Designing a minibinder for a DUF6036 protein

The target is a DUF6036 domain-containing protein from Bacteroidota, possibly one domain of a longer chain. Its site spans a short helical stretch, an exposed strand and neighboring loops.

Target sequence: MDILDEGILNLWKNLHDYNVKYIMVGGFATNLHGFSRTTDDCDIWIEDTPANRNNLRTALEKNEGLDFSAVERMEFVPGWSSIQLQSGLSLDIMTYLKGFPQEAFENCYNQASEALLYDLTIRFLQLNHLIEAKKQTGRPKDLIDVIELEKIQKGNV

Starting binder, 71 residues: SEEARARARLEEVIARIRDDFFADARAQYGDNPEIYAELRGSLQRKFDVFREDPVKNLPVLLRMKFKPDLQ

Predicted complex (target, then binder):
Amino acid sequence: MDILDEGILNLWKNLHDYNVKYIMVGGFATNLHGFSRTTDDCDIWIEDTPANRNNLRTALEKNEGLDFSAVERMEFVPGWSSIQLQSGLSLDIMTYLKGFPQEAFENCYNQASEALLYDLTIRFLQLNHLIEAKKQTGRPKDLIDVIELEKIQKGNV
Amino acid sequence: SEEARARARLEEVIARIRDDFFADARAQYGDNPEIYAELRGSLQRKFDVFREDPVKNLPVLLRMKFKPDLQ
Repeated sequence: MDILDEGILNLWKNLHDYNVKYIMVGGFATNLHGFSRTTDDCDIWIEDTPANRNNLRTALEKNEGLDFSAVERMEFVPGWSSIQLQSGLSLDIMTYLKGFPQEAFENCYNQASEALLYDLTIRFLQLNHLIEAKKQTGRPKDLIDVIELEKIQKGNV
Repeated sequence: SEEARARARLEEVIARIRDDFFADARAQYGDNPEIYAELRGSLQRKFDVFREDPVKNLPVLLRMKFKPDLQ
């Protein structure tokens, strides 16, 4: 699925319009560093404050037309909190990454890389932070991603 | 009451979905009892929030799936 797909663009627009503080992470962030726009899923790391959870609820309700009040209080379990959106995109929401507790969020947010998709700015995890997060997670597919990301980091791509 | 019976049925549906998540967690981490117990506890707390208002929360819950490769 192309990140410029109209249904996916609507998600980014609603997250932006309702002031959701988030950082794109996971495989989609890897693809953005490699200039790929293709994804079937999206992983976001959010600031875990009551205000931001309310903003996220509002954005999701606008996007999906369902009551998302549960996101204000639910525990987001990374890899186990994936929501199938109407667009066909799978959205996973988390409040921490392996090696990156919530206390690290503001620093990572301020240093995040940015992609311009039409007139929308998308924040995604900075290359060095993404490499570290994938090393800490340590799954075979994450370590394969680290190989490609480290090539980009060294300028070999 | 009719409302109490309807709520009980919805809670049963939520519990079946929760148990599917538990089964997937056990299939993946059942050989490590400490990791499985921690994950199961986290999943239980998540589903307890959905149980607070089953009528309101069930449509969103039906959109949720296990995704072991999403980290």

Binder residues are given by position, while names such as W80 always mean target residues. All structures and binding outcomes here are computer predictions, not measurements. Each variant is built on the current lead, initially the starting binder, and compared with it.

1. What follows from F to M at position 21, in the first helix, and K to M at position 56, in the third? The phenylalanine rests on W80; the lysine touches D67 and hydrogen-bonds to S69. The variant is predicted to bind worse. The methionines still reach W80 and D67, but the S69 bond is gone. Losing that bond or the aromatic ring could be responsible.

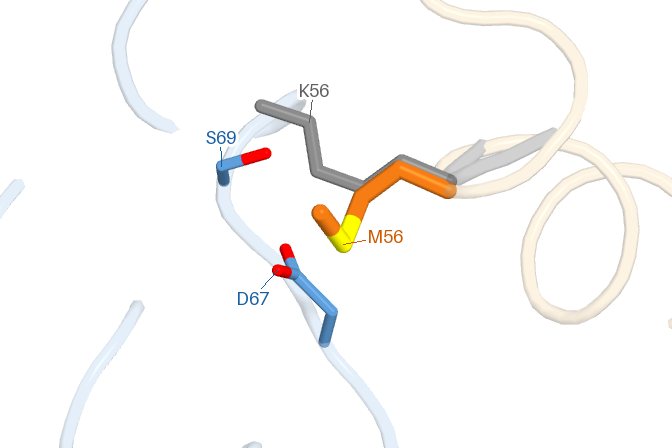
K to M at position 56 near D67 and S69, with the old side chain gray, the new one orange and target residues blue. Each close-up shows one of several predicted models, with close polar atoms joined by dashes; the text counts only contacts that most of the models share.

2. How does N to D at position 57, in the third helix, fare with P to N at position 68, in the strand? The asparagine grazes S69 and A70, and the proline has no lasting contact. This variant ranks far lower, with no reliable placement on the target. Such sparse original contacts do not explain the drop.

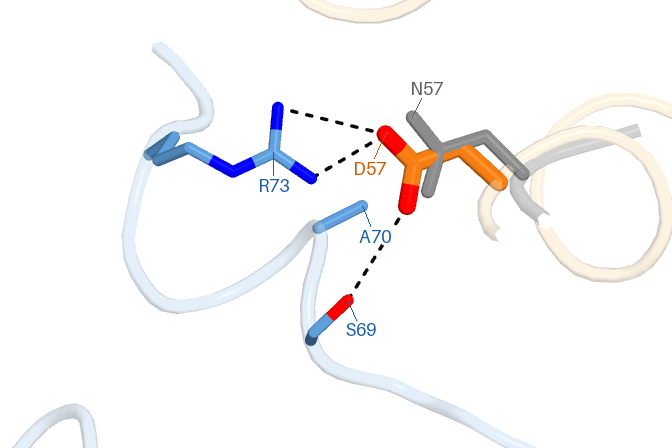
N to D at position 57, with S69, A70 and R73.

3. What about Q to F at position 28, in the first helix, and F to E at position 50, in the second? The glutamine brushes W80, while the phenylalanine lies against A70 and M74. Predicted binding is far worse. Position 28 makes no stable contact, and the glutamate keeps only M74. A charge probably suits this nonpolar patch poorly, though the two replacements are not separated.

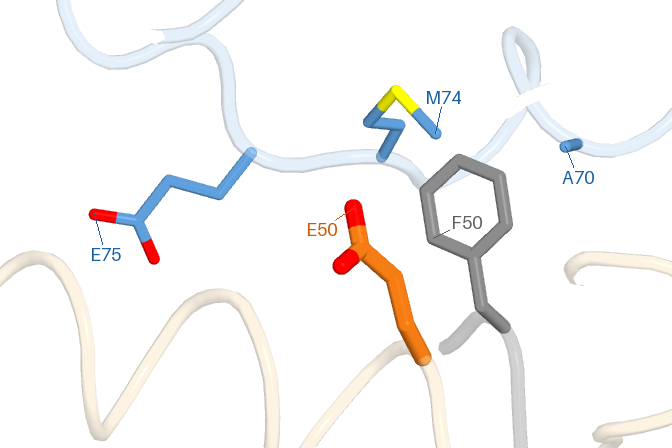
F to E at position 50, with A70, M74 and E75.

4. What comes of K to H at position 67, in the strand, and D to E at position 69, in the following loop? The lysine touches S82 and pairs its backbone with G79; the aspartate touches K141, and its backbone bonds to R139. The pair is predicted to bind better and becomes the current lead. Histidine pairs its backbone with W80 and hydrogen-bonds to S82, and both new residues lie against W80. A better fit along the target strand may explain the gain, but neither replacement can take sole credit.

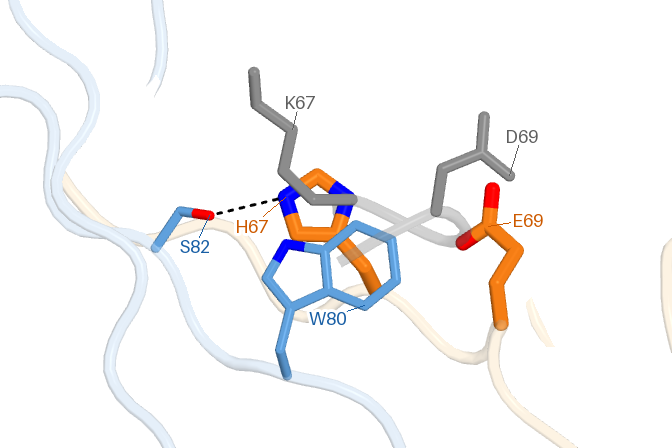
K to H at position 67 and D to E at position 69 near W80 and S82, with the old binder laid onto the new pose.

5. How does the strand respond to M to I at position 64 and H to F at position 67? The methionine contacts M74, S82 and I83, while the histidine engages W80 and S82. The variant ranks lower. Isoleucine only skims the target, and phenylalanine keeps the backbone pairing but cannot make the side-chain bond to S82. Either loss could matter.

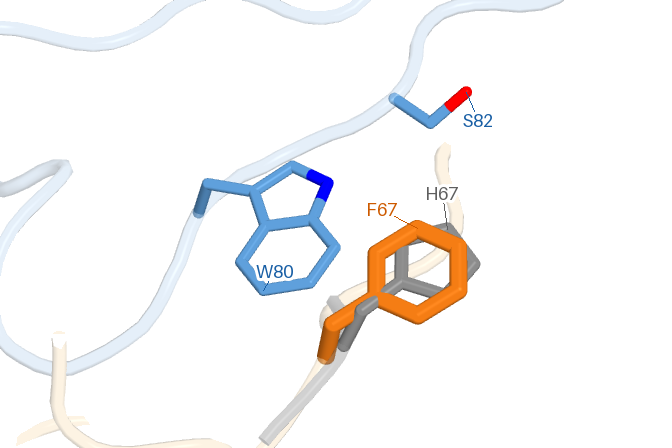
H to F at position 67, with W80 and S82.

6. What does Q to N at position 71 do? This last residue of the binder lightly touches G79 and K98. The replacement is expected to hurt. Asparagine grazes R139 and K141 instead, and the second helix loses P78 while positions 24, 25 and 39 meet W80. These shifts offer no clear cause.

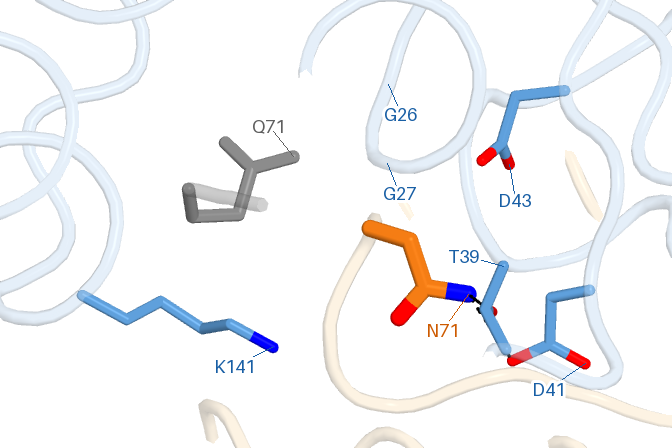
Q to N at position 71 near D41, D43 and K141, with the old binder laid onto the new pose.

7. What is the effect of F to I at position 66? Here in the strand, the ring sits against M74 and S81. The variant is predicted to bind far worse. Isoleucine holds no consistent contact, and positions 39 and 46 lose contacts too. The shorter, branched side chain probably cannot fill the ring's space.

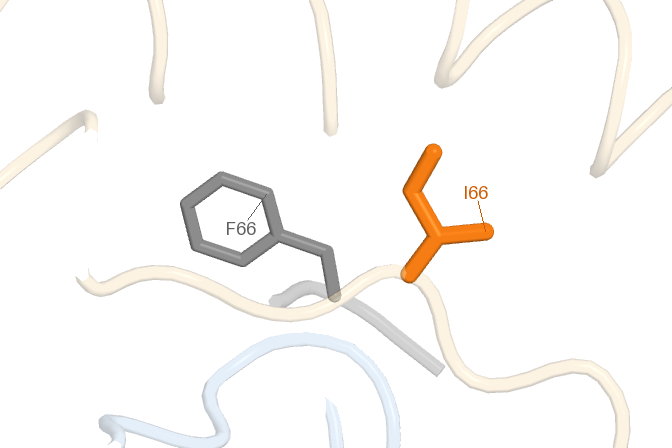
F to I at position 66, with the old binder laid onto the new pose and no target residue close enough to draw.

8. How does S to H at position 42, in the second helix, turn out? The serine hydrogen-bonds to E75 and the backbone of V77, and touches P78. It ranks far lower. Histidine keeps the E75 bond and presses against E75 and V77, but loses the backbone bond and P78. Its bulk may crowd a spot where serine fits closely.

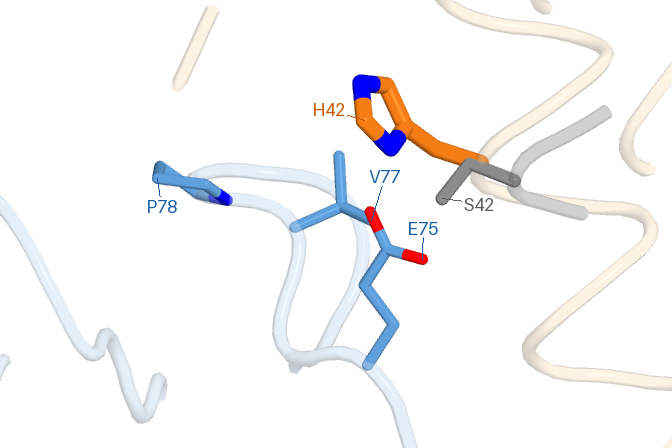
S to H at position 42, with E75, V77 and P78.

9. What happens with F to L at position 50 and K to L at position 65? The phenylalanine covers A70 and M74, and the lysine, in the strand, pairs its backbone with S82. Together they are expected to hurt. The binder shifts, position 50 only skims its patch, and position 65 loses its pairing. Leucine may be too small at 50, though the replacement at 65 could also contribute.

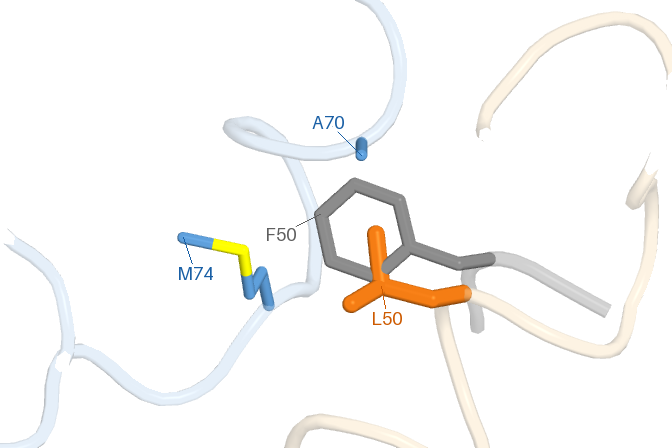
F to L at position 50, with A70 and M74.

10. And F to Q at position 50 alone, again replacing the ring on A70 and M74? Predicted binding is far worse. Glutamine makes only glancing contact with both. This isolates the position and, with the glutamate and leucine variants, suggests that the patch favors a large nonpolar ring.

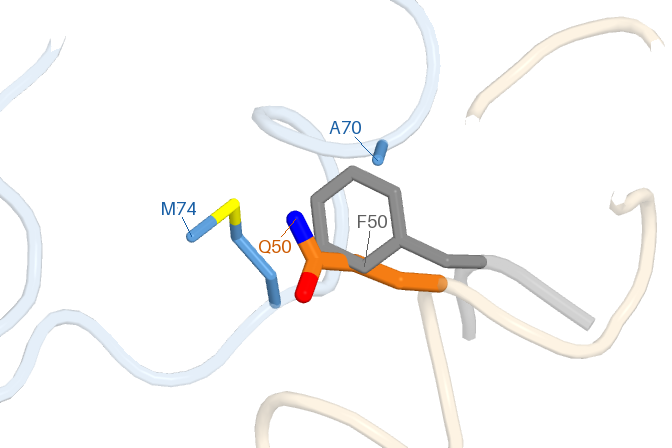
F to Q at position 50, with A70 and M74.

11. Where do E to A at position 52, in the second helix, and P to T at position 59, in the third, leave the design? The glutamate forms a salt bridge with R73, and the proline rests on L66. The variant ranks far lower and has no dependable bound arrangement. Alanine cannot pair with a charge, and threonine may alter the helix or its fit on L66; either could be the cause.

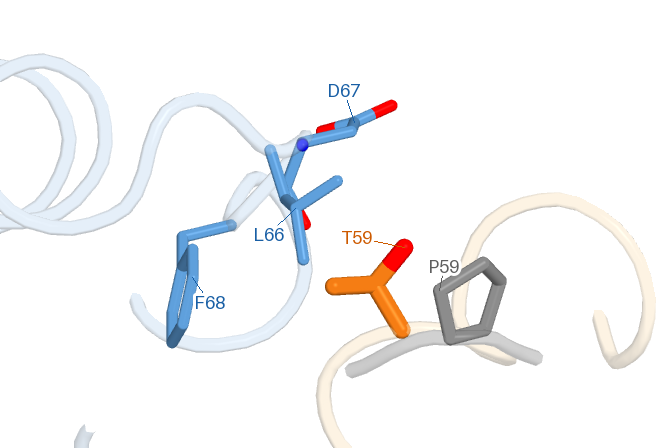
P to T at position 59, with L66, D67 and F68.

12. What results from K to V at position 46, in the second helix, with Q to N at position 71? The lysine lies along E75 and F76, and the glutamine brushes G79 and K98. This variant is predicted to bind better and takes over as the current lead. The binder shifts: valine touches E75, the asparagine's backbone bonds to R139, and the first helix meets W80. Since asparagine alone ranks lower, the gain probably depends on the compact valine, by itself or in combination.

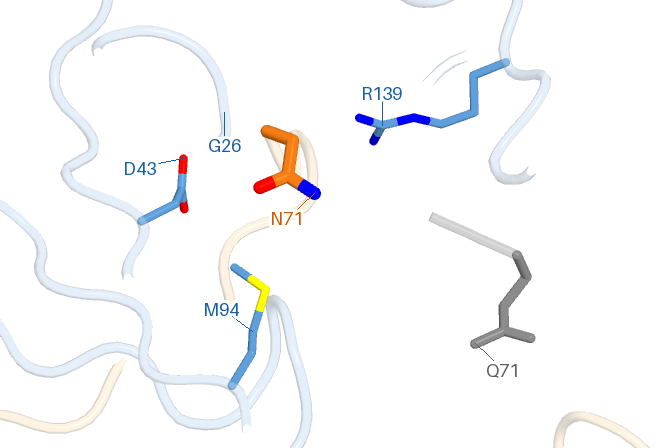
Q to N at position 71 near D43, M94 and R139, with the old binder laid onto the new pose.

13. How do K to L at position 56 and F to Y at position 66 compare? In the current lead, the lysine touches D67 and the phenylalanine W80. The ranking is about the same, so the lead stays. Both contacts persist. Tyrosine retains the ring that isoleucine lacks, which may be why it is tolerated.

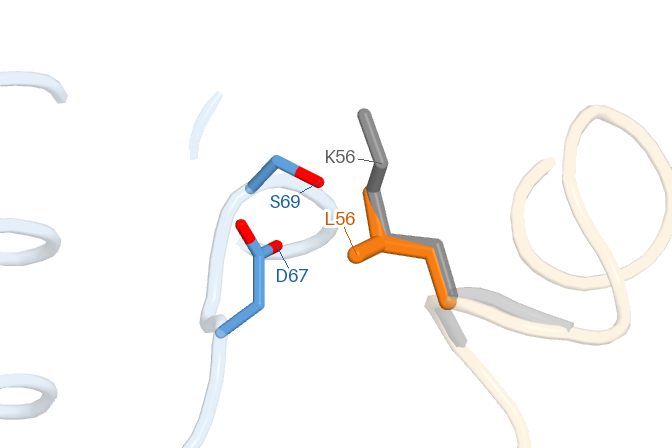
K to L at position 56, with D67 and S69.

14. What about K to Y at position 56 and K to H at position 65? The first lysine touches D67, and the second pairs its backbone with S82. The variant is predicted to bind far worse. Tyrosine keeps D67, and histidine adds contacts with S82, Q84 and S90, while position 63 loses a hydrogen bond to the backbone of Q84. The strand pairing may be disturbed, but neither replacement is isolated.

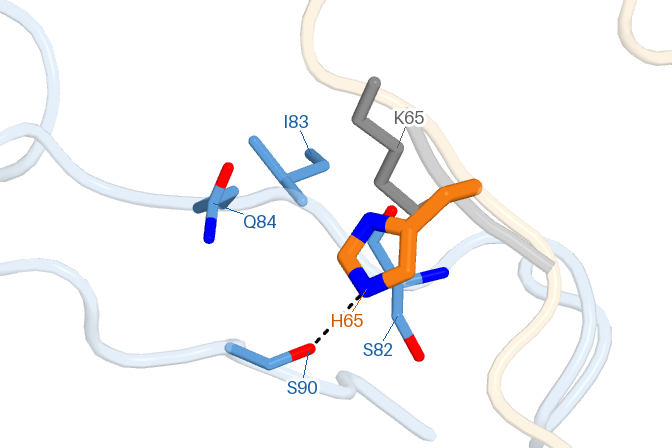
K to H at position 65, with S82, I83, Q84 and S90.

15. What follows from E to D at position 52 and K to E at position 56? The glutamate pairs with R73, and the lysine touches D67. Predicted binding is essentially unchanged, and the lead stands. Aspartate preserves the salt bridge, while the new glutamate only grazes D67. Charge seems to matter more than length at 52, and position 56 appears fairly tolerant in this lead.

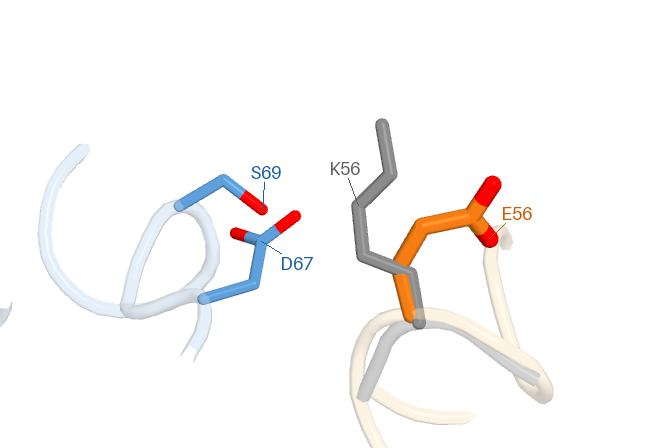
K to E at position 56, with D67 and S69.

16. What does Y to I at position 36 do? This tyrosine in the second helix has no stable target contact. The replacement is expected to help and gives a new current lead. Isoleucine has no stable contact either, but the binder shifts: the first helix leaves W80, position 21 meets V77, 39 meets P78 and 46 meets M74. The effect is probably indirect, perhaps through packing within the binder.

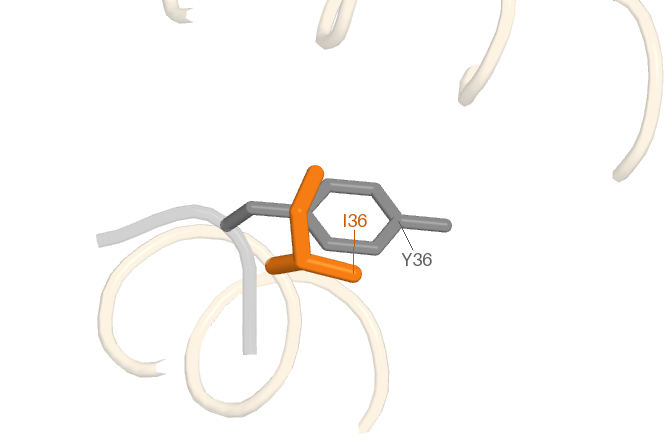
Y to I at position 36, with the old binder laid onto the new pose and no target residue close enough to draw.

This last lead is the best overall, with a confidently modelled interface, and is predicted to bind far better than the start. It carries I at position 36, V at 46, H at 67, E at 69 and N at 71.

Final binder: SEEARARARLEEVIARIRDDFFADARAQYGDNPEIIAELRGSLQRVFDVFREDPVKNLPVLLRMKFHPELN

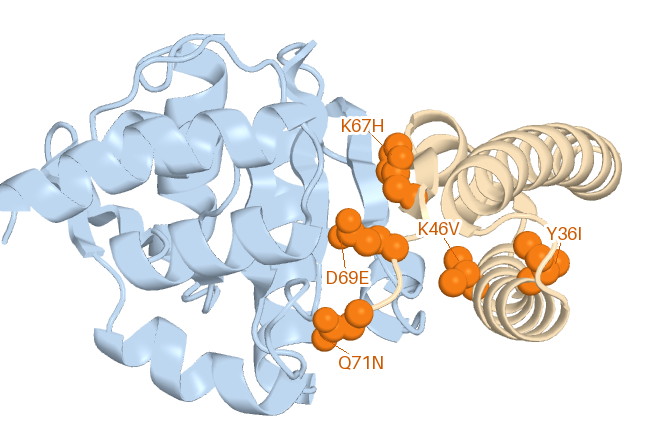
The final complex, with the target pale blue, the binder pale orange and side chains that differ from the start as orange spheres.

The predictions favor a binder that pairs its backbone with the target strand, through positions 63, 65 and 67 opposite Q84, S82 and W80, and covers the nonpolar surface beside it. The clearest preferences are phenylalanine at 50, over A70 and M74, and an aromatic ring at 66, against M74, V77 and S81. Evidence from paired replacements also supports methionine at 64, histidine at 67 with glutamate at 69, compact valine at 46, and an acid at 52 facing R73. Away from the contacts, isoleucine is preferred to tyrosine at 36.

The predictions argue against polar side chains at 50, isoleucine at 66 and bulky histidine in place of serine at 42. Replacements at 57, 59, 65 and 68 deserve caution, although each is tested only alongside another. Added contacts alone do not ensure better predicted binding.